The target is a four-helix bundle copper-binding protein from Eubacteriales: MGIVTSVTDKYQSCIDACTKCAQACYECFDACLKETNVNERTNCIKILVECAMMCQASASVMSMDGQYATDHCKMCATICEKCAYECNIFEDAHCKKCADICTMCAKECKTMANM

The starting binder is a nanobody, numbered sequentially along its chain: QVQLVESGGGLVQAGGSLRLSCAASGRKYIPIAMGWYRQAPGKQRELVAAISWTGDPNYGDFVKGRFTISRGNAKNTVYLQMNSLSVEDTAVYYCAAVYDFFGLIEDIKEEDFAYWGQGTQVTVSS

Predicted starting complex, target first:
């Protein structure tokens, strides 16, 4: 996926986690809107969109070796943890899978934020 | 409305053990975190132990492996197993919970616990 060695050596694991998480969050967002209990999912639906957007921004900043990549990762970790919590409330396959992906992304972002 | 009900306090001789329990109710879903704080007469309230919704525990420095926090099968319940008790452990023990928090779970501080039980007395006699 990465084409610049200095970026891939430093960031690639976190970039991949954020890219996967963003896709998962958008997929889960759409799936949640189609559930009969959608009115119970408002917090989850909102955080899914926030998480997807933050993960995309973080992957982009890391890909360009951005000056504030670690700050982006700290906020991304916070949002991914909240997203995982909100998704874990529901027992649907899409929510459980998304919660797992967000949990892994939060761990990657925390590691990056501490560098 | 959120309610926290503690039980298990009491009188115990030094070197003994107690198990505290706390059940949270009033919200549809489990708390982001639950924990125990204690306050001895004339001292500031201090963290004993907290456990997040992920099951990760955190302990106050004075615990030094003597206490263990755990979640029950009903994940809105927490237990504090206290072993090797000494007179310095005499205090009121409060259960507390976080339902709303924006930040990394490891950054949760006493100020973030919005809900508190009435406390249960633990008295350790020499």
């Amino acid at each position: 996926m990465g084409i610049v060695t200095s970026v891939t050596d430093k960031y690639q694991s976190c970039i991949d986690a954020c890219t996967k998480c963003a896709q998962a969050c958008y997929e889960c967002f759409d799936a949640c809107l189609k559930e009969t209990n959608v009115n119970e999912r408002t917090n989850c639906i909102k955080i899914l969109v926030e998480c997807a957007m933050m993960c995309q921004a973080s992957a982009s900043v890391m890909s360009m070796d951005g000056q504030y990549a670690t700050d982006h990762c700290k906020m991304c970790a916070t949002i991914c943890e909240k997203c995982a919590y909100e998704c874990n409330i529901f027992e649907d396959a899409h929510c459980k899978k998304c919660a797992d992906i967000c949990t892994m992304c939060a761990k990657e972002c925390k590691t990056m934020a501490n560098m | 409305q959120v309610q926290l009900v503690e039980s298990g306090g009491g009188l115990v001789q030094a070197g003994g053990s107690l198990r505290l329990s706390c059940a949270a109710s009033g919200r549809k879903y489990i708390p982001i975190a639950m924990g125990w704080y204690r306050q001895a007469p004339g001292k500031q309230r201090e963290l004993v132990a907290a456990i997040s919704w992920t099951g990760d525990p955190n302990y106050g420095d004075f615990v030094k492996g003597r206490f263990t926090i755990s979640r029950g099968n009903a994940k809105n319940t927490v237990y504090l197993q206290m072993n090797s008790l000494s007179v310095e452990d005499t205090a009121v023990y409060y259960c507390a919970a976080v339902y709303d928090f924006f930040g990394l779970i490891e950054d949760i501080k006493e100020e973030d616990f919005a809900y508190w039980g009435q406390g249960t007395q633990v008295t350790v006699s020499s």

None of these binders has been made or tested, so every structure and binding effect is a computed prediction.

The first candidate carries Leu104→Phe in the binder's CDR3 loop. Under this substitution, predicted affinity moves sharply downward. The leucine rests against the target's Ala77, Thr78 and Lys110, whose methyl and methylene groups offer a modest nonpolar surface. Phenylalanine is also nonpolar, but it is larger and ends in a rigid, flat ring. The variant cannot be placed reliably on the target, so there are no new contacts to explain the loss. The starting sequence remains the working design, the one on which the next candidate is built.

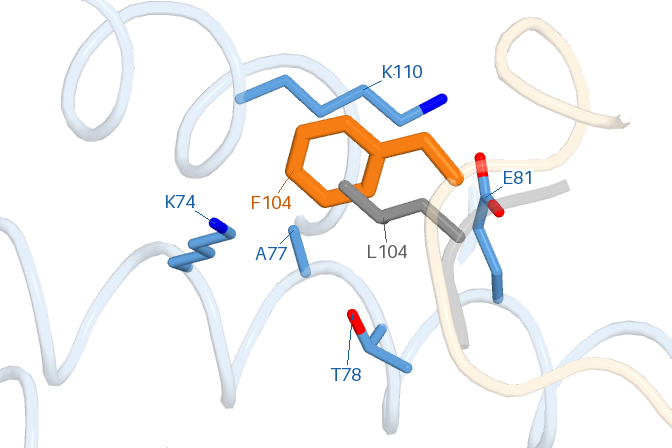
Binder Leu104→Phe is shown with the old side chain in gray, the new one in orange, and target residues Lys74, Ala77, Thr78, Glu81 and Lys110 in blue. Throughout, dashed lines are the polar contacts of just the one model drawn; the text follows the consensus of the predictions, so the two can differ.

The next candidate pairs Lys28→Asn in CDR1 with Trp53→Tyr in CDR2. Once these are made, the binder is expected to grip the target far more loosely than the working design does. Lys28 forms a salt bridge with target Glu40, while Trp53 lies against target Ala84, Tyr85 and Asn88. Asparagine gives up the positive charge, and tyrosine offers a smaller aromatic face. Either loss could matter, but the two come together and no dependable complex emerges to separate them. Neither is kept.

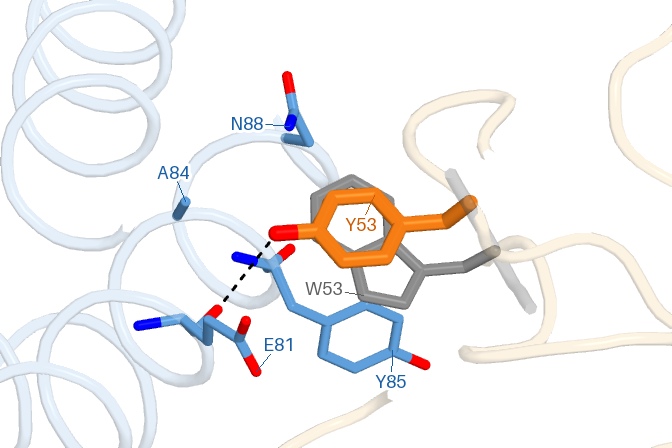
Binder Trp53→Tyr is shown with target Glu81, Ala84, Tyr85 and Asn88.

Ile30→Pro in CDR1 comes together with Ile105→Val in CDR3. In silico, the pair should lower affinity greatly. Both isoleucines make backbone hydrogen bonds, Ile30 to target Tyr85 and Ile105 to target Glu81, against which it also packs. Proline restricts the shapes a backbone can take, and valine shortens the side chain by one carbon. With the variant's position on the target uncertain, the loss cannot be assigned to either change, and the working design stands.

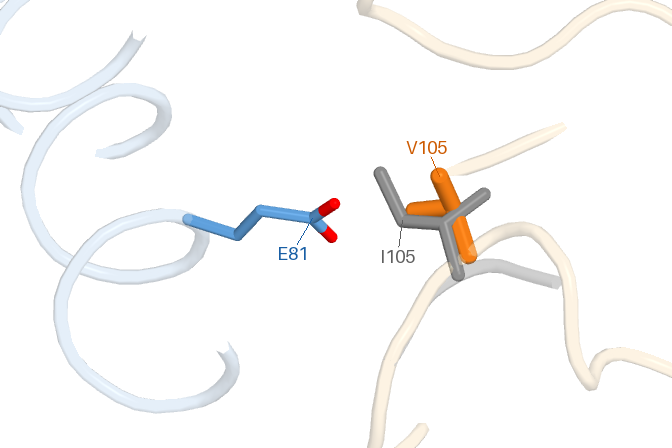
Binder Ile105→Val is shown beside target Glu81.

Gly103→Arg and Leu104→Val alter neighboring residues in CDR3. Set this variant against the working design for predicted binding, and the advantage goes to the working design by a wide margin. Gly103 only grazes target Thr78 and Glu81. An arginine there might seem a natural partner for the glutamate, but it needs much more room, and glycine allows backbone turns that other residues resist. Valine, meanwhile, has less reach than leucine toward target Ala77, Thr78 and Lys110. These remain possible reasons only, since no clear bound arrangement is predicted. Both substitutions are dropped.

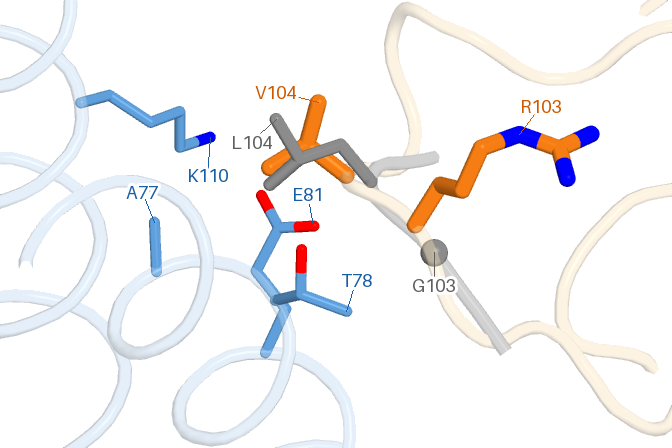
Binder Gly103→Arg and Leu104→Val are shown with target Ala77, Thr78, Glu81 and Lys110.

Next comes Tyr29→Arg, alone in CDR1. What it does to predicted binding is strengthen it. The tyrosine packs against target Ile89, and the arginine keeps that contact while adding a salt bridge to target Glu86. Arginine suits a spot where a hydrophobic residue sits beside an acidic one, because its carbon stem can lie along the first while its charged tip reaches the second. The added charge pair probably accounts for the gain, and this candidate becomes the working design.

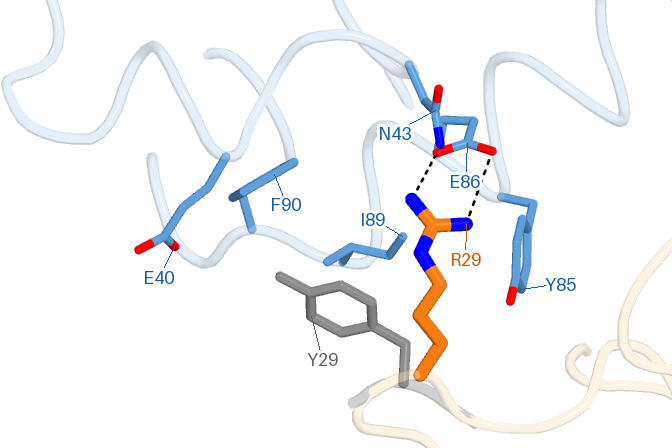
Binder Tyr29→Arg is shown among target residues including Tyr85, Glu86 and Ile89.

With Arg29 in place, Leu104→Phe is tried again in CDR3. Here's the takeaway: modelled binding deteriorates severely. In this working design the leucine touches target Lys74 and Glu81 as well as Ala77, Thr78 and Lys110. The phenylalanine variant again has no trustworthy placement, so the new salt bridge in CDR1 is apparently not enough to make this exchange tolerable. Leu104 stays.

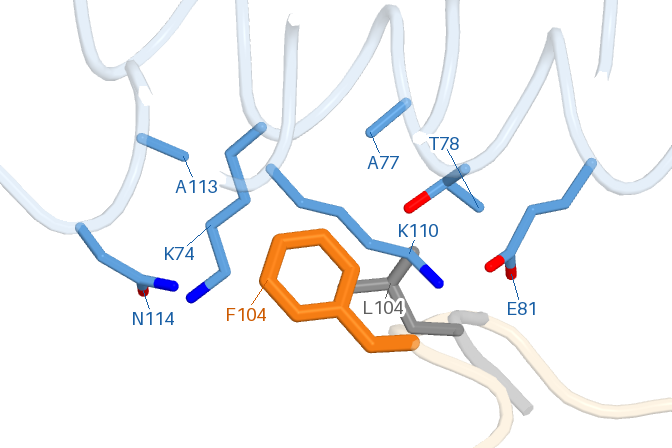
Binder Leu104→Phe is shown among target residues including Lys74, Ala77, Thr78, Glu81 and Lys110.

One position along CDR3, the substitution is Ile105→Arg. Under it, computed affinity moves far downward. The isoleucine packs against target Glu81 and makes a backbone hydrogen bond to it. Although arginine could in principle pair with that glutamate, the prediction yields no convincing complex, and the cause stays unclear. A nearby opposite charge does not guarantee a salt bridge, which also needs suitable distance and direction. The substitution is discarded.

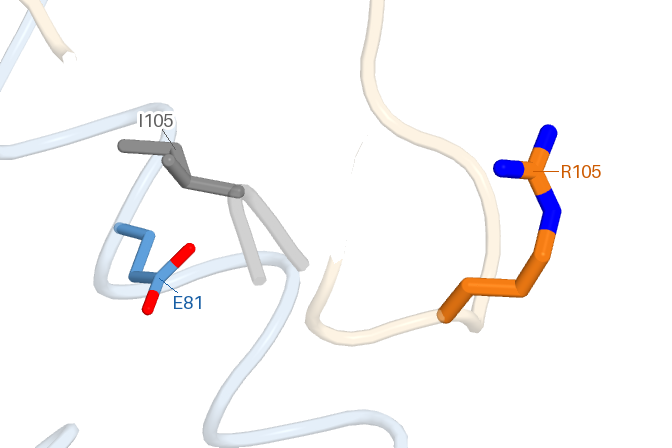
Binder Ile105→Arg is shown near target Glu81, with the variant laid onto the earlier design's pose.

The following candidate combines Arg29→Phe in CDR1 with Leu104→Lys in CDR3. Once both are made, the binder is predicted to hold the target much more loosely. Phenylalanine cannot reproduce the salt bridge from Arg29 to target Glu86. Lysine brings a positive charge to a position whose partners include target Lys74 and Lys110, which may repel it. Both explanations are plausible, but there is no reliable structure to check them against. The working design is unchanged.

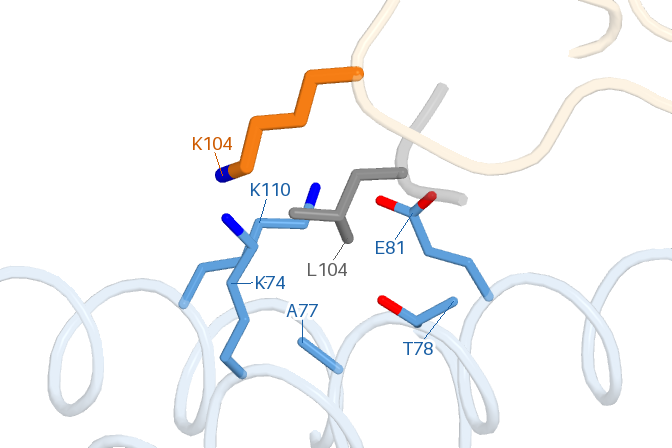
Binder Leu104→Lys is shown with target Lys74, Ala77, Thr78, Glu81 and Lys110, the variant superimposed on the earlier design's pose.

Thr54→Ser in CDR2 is now paired with Ile105→Val in CDR3. In silico, the two should leave affinity about where it is. Neither threonine nor serine at position 54 makes a lasting contact with the target here. Val105 retains the backbone hydrogen bond to target Glu81 but no longer packs against it, while binder Arg29 gains packing against target Tyr85. This suggests that the isoleucine's packing is dispensable, or that the small loss and gain cancel. A tie leaves the working design as it was.

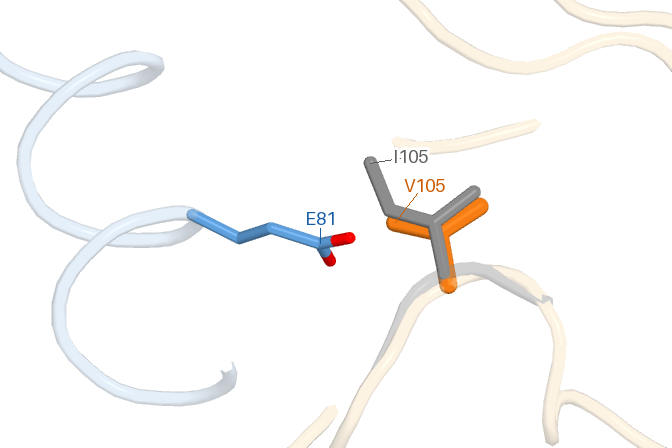
Binder Ile105→Val is shown next to target Glu81.

Gly103→Asp and Leu104→Tyr come together in CDR3. Between this variant and the working design, predicted binding heavily favors the working design. Aspartate puts a negative charge where glycine brushes target Thr78 and the likewise negative Glu81. Tyrosine brings a ring and a hydroxyl to the leucine's site around target Ala77, Thr78 and Lys110. Repulsion or a disturbed loop could be responsible, though the variant's contacts are too uncertain to say. Neither change is carried forward.

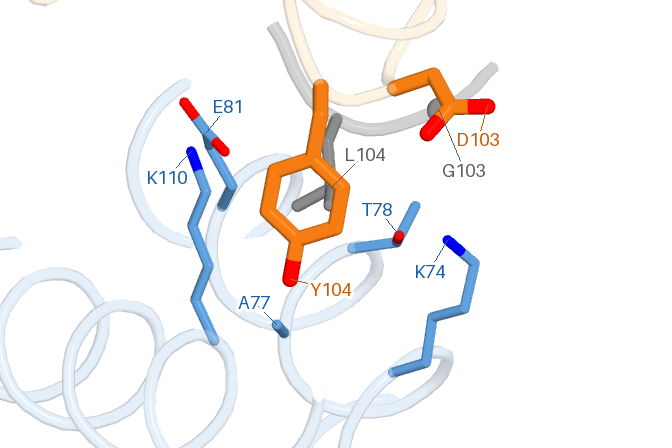
Binder Gly103→Asp and Leu104→Tyr are shown with target Lys74, Ala77, Thr78, Glu81 and Lys110.

Another candidate joins Trp53→Thr in CDR2 to Ile105→Arg in CDR3. What the pair does to modelled binding is weaken it drastically. Threonine is probably too small to cover target Ala84, Tyr85 and Asn88 as the tryptophan does, and no well-defined complex results. However, arginine at position 105, beside target Glu81, already causes a large predicted loss by itself, so this candidate says little about Trp53. Both original residues are retained.

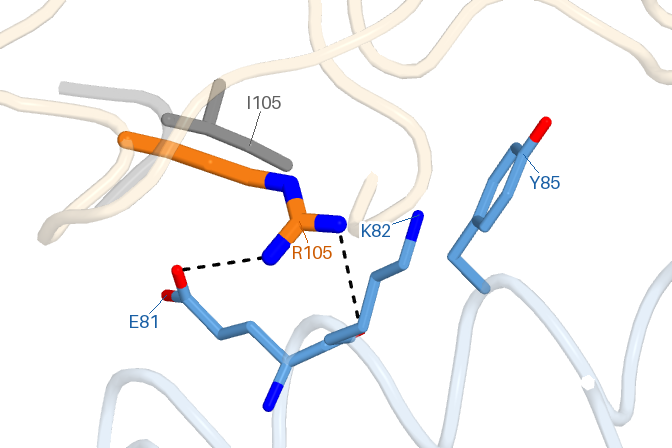
Binder Ile105→Arg is shown with target Glu81, Lys82 and Tyr85.

Ile105→His is then tried alone in CDR3. The takeaway here is that predicted binding deteriorates steeply. A flat, polar ring replaces the branched hydrocarbon that leans on target Glu81, and the binder no longer settles into a credible position. Since valine can be tolerated here while arginine and histidine fare poorly, a compact, branched side chain may help hold the loop in shape for its backbone hydrogen bond. The working design keeps Ile105.

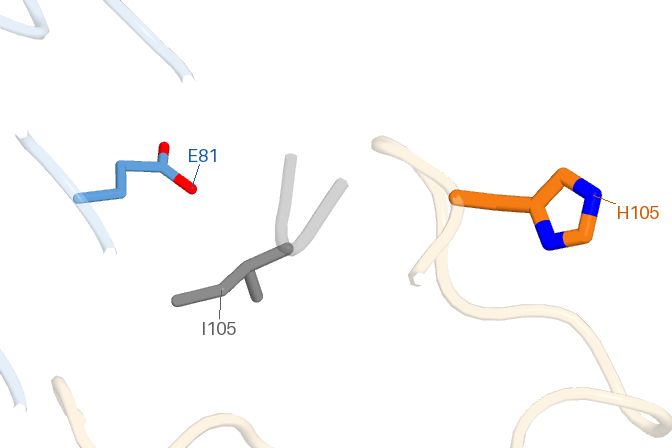
Binder Ile105→His is shown near target Glu81, with the variant overlaid on the earlier design's pose.

Ile30→Pro and Ile32→Phe both lie in CDR1. Under these substitutions, predicted affinity moves upward. Pro30 preserves the backbone hydrogen bond to target Tyr85, presumably through its carbonyl, since proline has no amide hydrogen. Where Ile32 packs only against target Tyr85, Phe32 spreads across Glu81, Lys82 and Tyr85. Elsewhere, binder Arg29 gains a hydrogen bond and packing with target Tyr85, and binder Ser52 forms a hydrogen bond to target Glu81, while Ile105 loses its hold on that glutamate.

The broader ring may cover the helix better, and proline may steady the loop, but neither substitution is tested alone. Pro30 also appeared in a pair that fared badly, which shows how little a pair's result reveals about either member. Both changes join Arg29 in the working design.

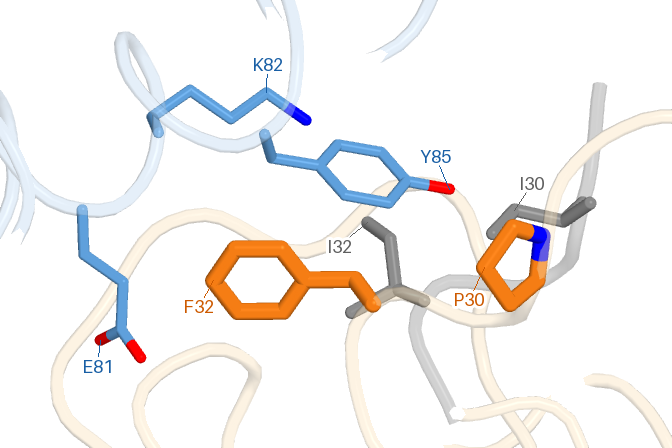
Binder Ile30→Pro and Ile32→Phe are shown with target Glu81, Lys82 and Tyr85.

On this background, the candidate is Leu104→Phe in CDR3. Once it is made, the binder is expected to grip more loosely than the working design does. Leu104 now contacts target Lys74, Ala77 and Thr78, whereas Phe104 lies against Lys74, Met75 and Thr78. Binder Phe102 loses its own packing on target Met75 and Thr78, and binder Thr54 stops packing against target Thr103. The new ring appears to take over surface that its neighbor already covered, and the substitution is set aside.

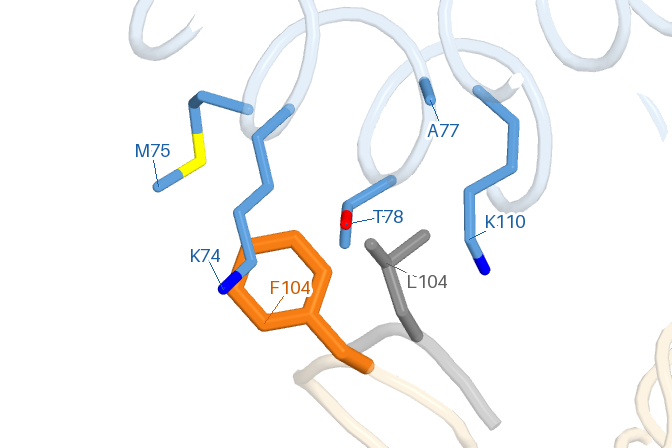
Binder Leu104→Phe is shown with target Lys74, Met75, Ala77, Thr78 and Lys110.

Thr54→Asn in CDR2 is combined with Leu104→Phe in CDR3. In silico, the pair should raise affinity. In the working design, Thr54 hydrogen-bonds to target Glu81 and packs against it and target Thr103, but Asn54 only skims them. Phe104 keeps the leucine's contacts with target Ala77 and Thr78, leaves Lys74, and reaches Glu81, Ala106 and Lys110. Binder Trp53 gains a hydrogen bond to target Glu81. There are costs, as binder Arg29 lets go of target Tyr85 and binder Phe32 of target Lys82.

Because Phe104 alone is unfavorable on the same background, Asn54 makes the difference in its presence, although Asn54 is never tried by itself. Loosening position 54 may let the binder shift so that the ring finds its own surface, leaving target Met75 to Phe102. Both substitutions are kept.

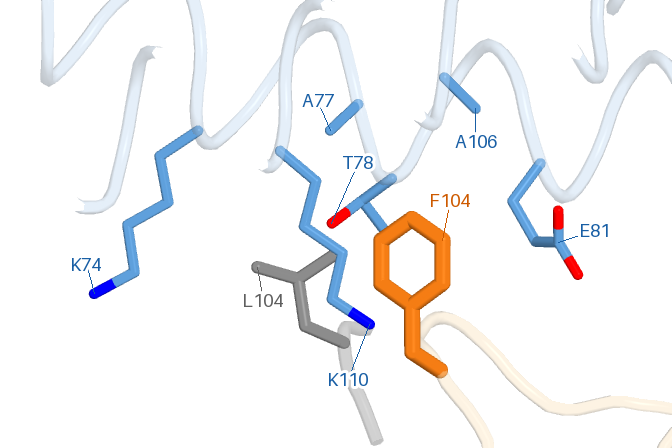
Binder Leu104→Phe is shown with target Lys74, Ala77, Thr78, Glu81, Ala106 and Lys110.

The best design overall carries Tyr29→Arg, Ile30→Pro, Ile32→Phe, Thr54→Asn and Leu104→Phe. It is predicted to bind far better than the start, with moderate confidence in the modelled interface.

Its sequence is: QVQLVESGGGLVQAGGSLRLSCAASGRKRPPFAMGWYRQAPGKQRELVAAISWNGDPNYGDFVKGRFTISRGNAKNTVYLQMNSLSVEDTAVYYCAAVYDFFGFIEDIKEEDFAYWGQGTQVTVSS

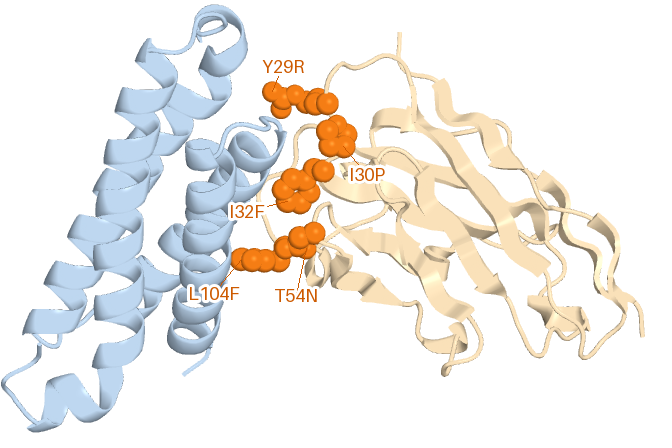
The final complex is shown with the target in pale blue, the binder in pale orange, and side chains that differ from the start as orange spheres.

Against this target, the predictions favor aromatic side chains laid across the helices, supported by salt bridges. In CDR1, that means arginine at 29 for target Glu86 and Ile89, and proline at 30, whose backbone bonds to target Tyr85, together with phenylalanine at 32 over Glu81 and Tyr85. In CDR2, tryptophan at 53 covers target Glu81, Ala84, Tyr85 and Asn88 and hydrogen-bonds to the glutamate. In CDR3, Phe102 covers target Met75, Thr78 and Ile79, and binder Glu106 pairs with target Lys110. Position 104 favors a hydrophobic residue against target Ala77 and Thr78, with phenylalanine preferred to leucine only alongside Asn54.

The predictions discourage arginine or histidine at binder position 105, and a ring at 104 that displaces Phe102. Charged residues at 103 or 104, smaller residues at 53 and the loss of Lys28 also look risky, though that evidence comes only from paired substitutions.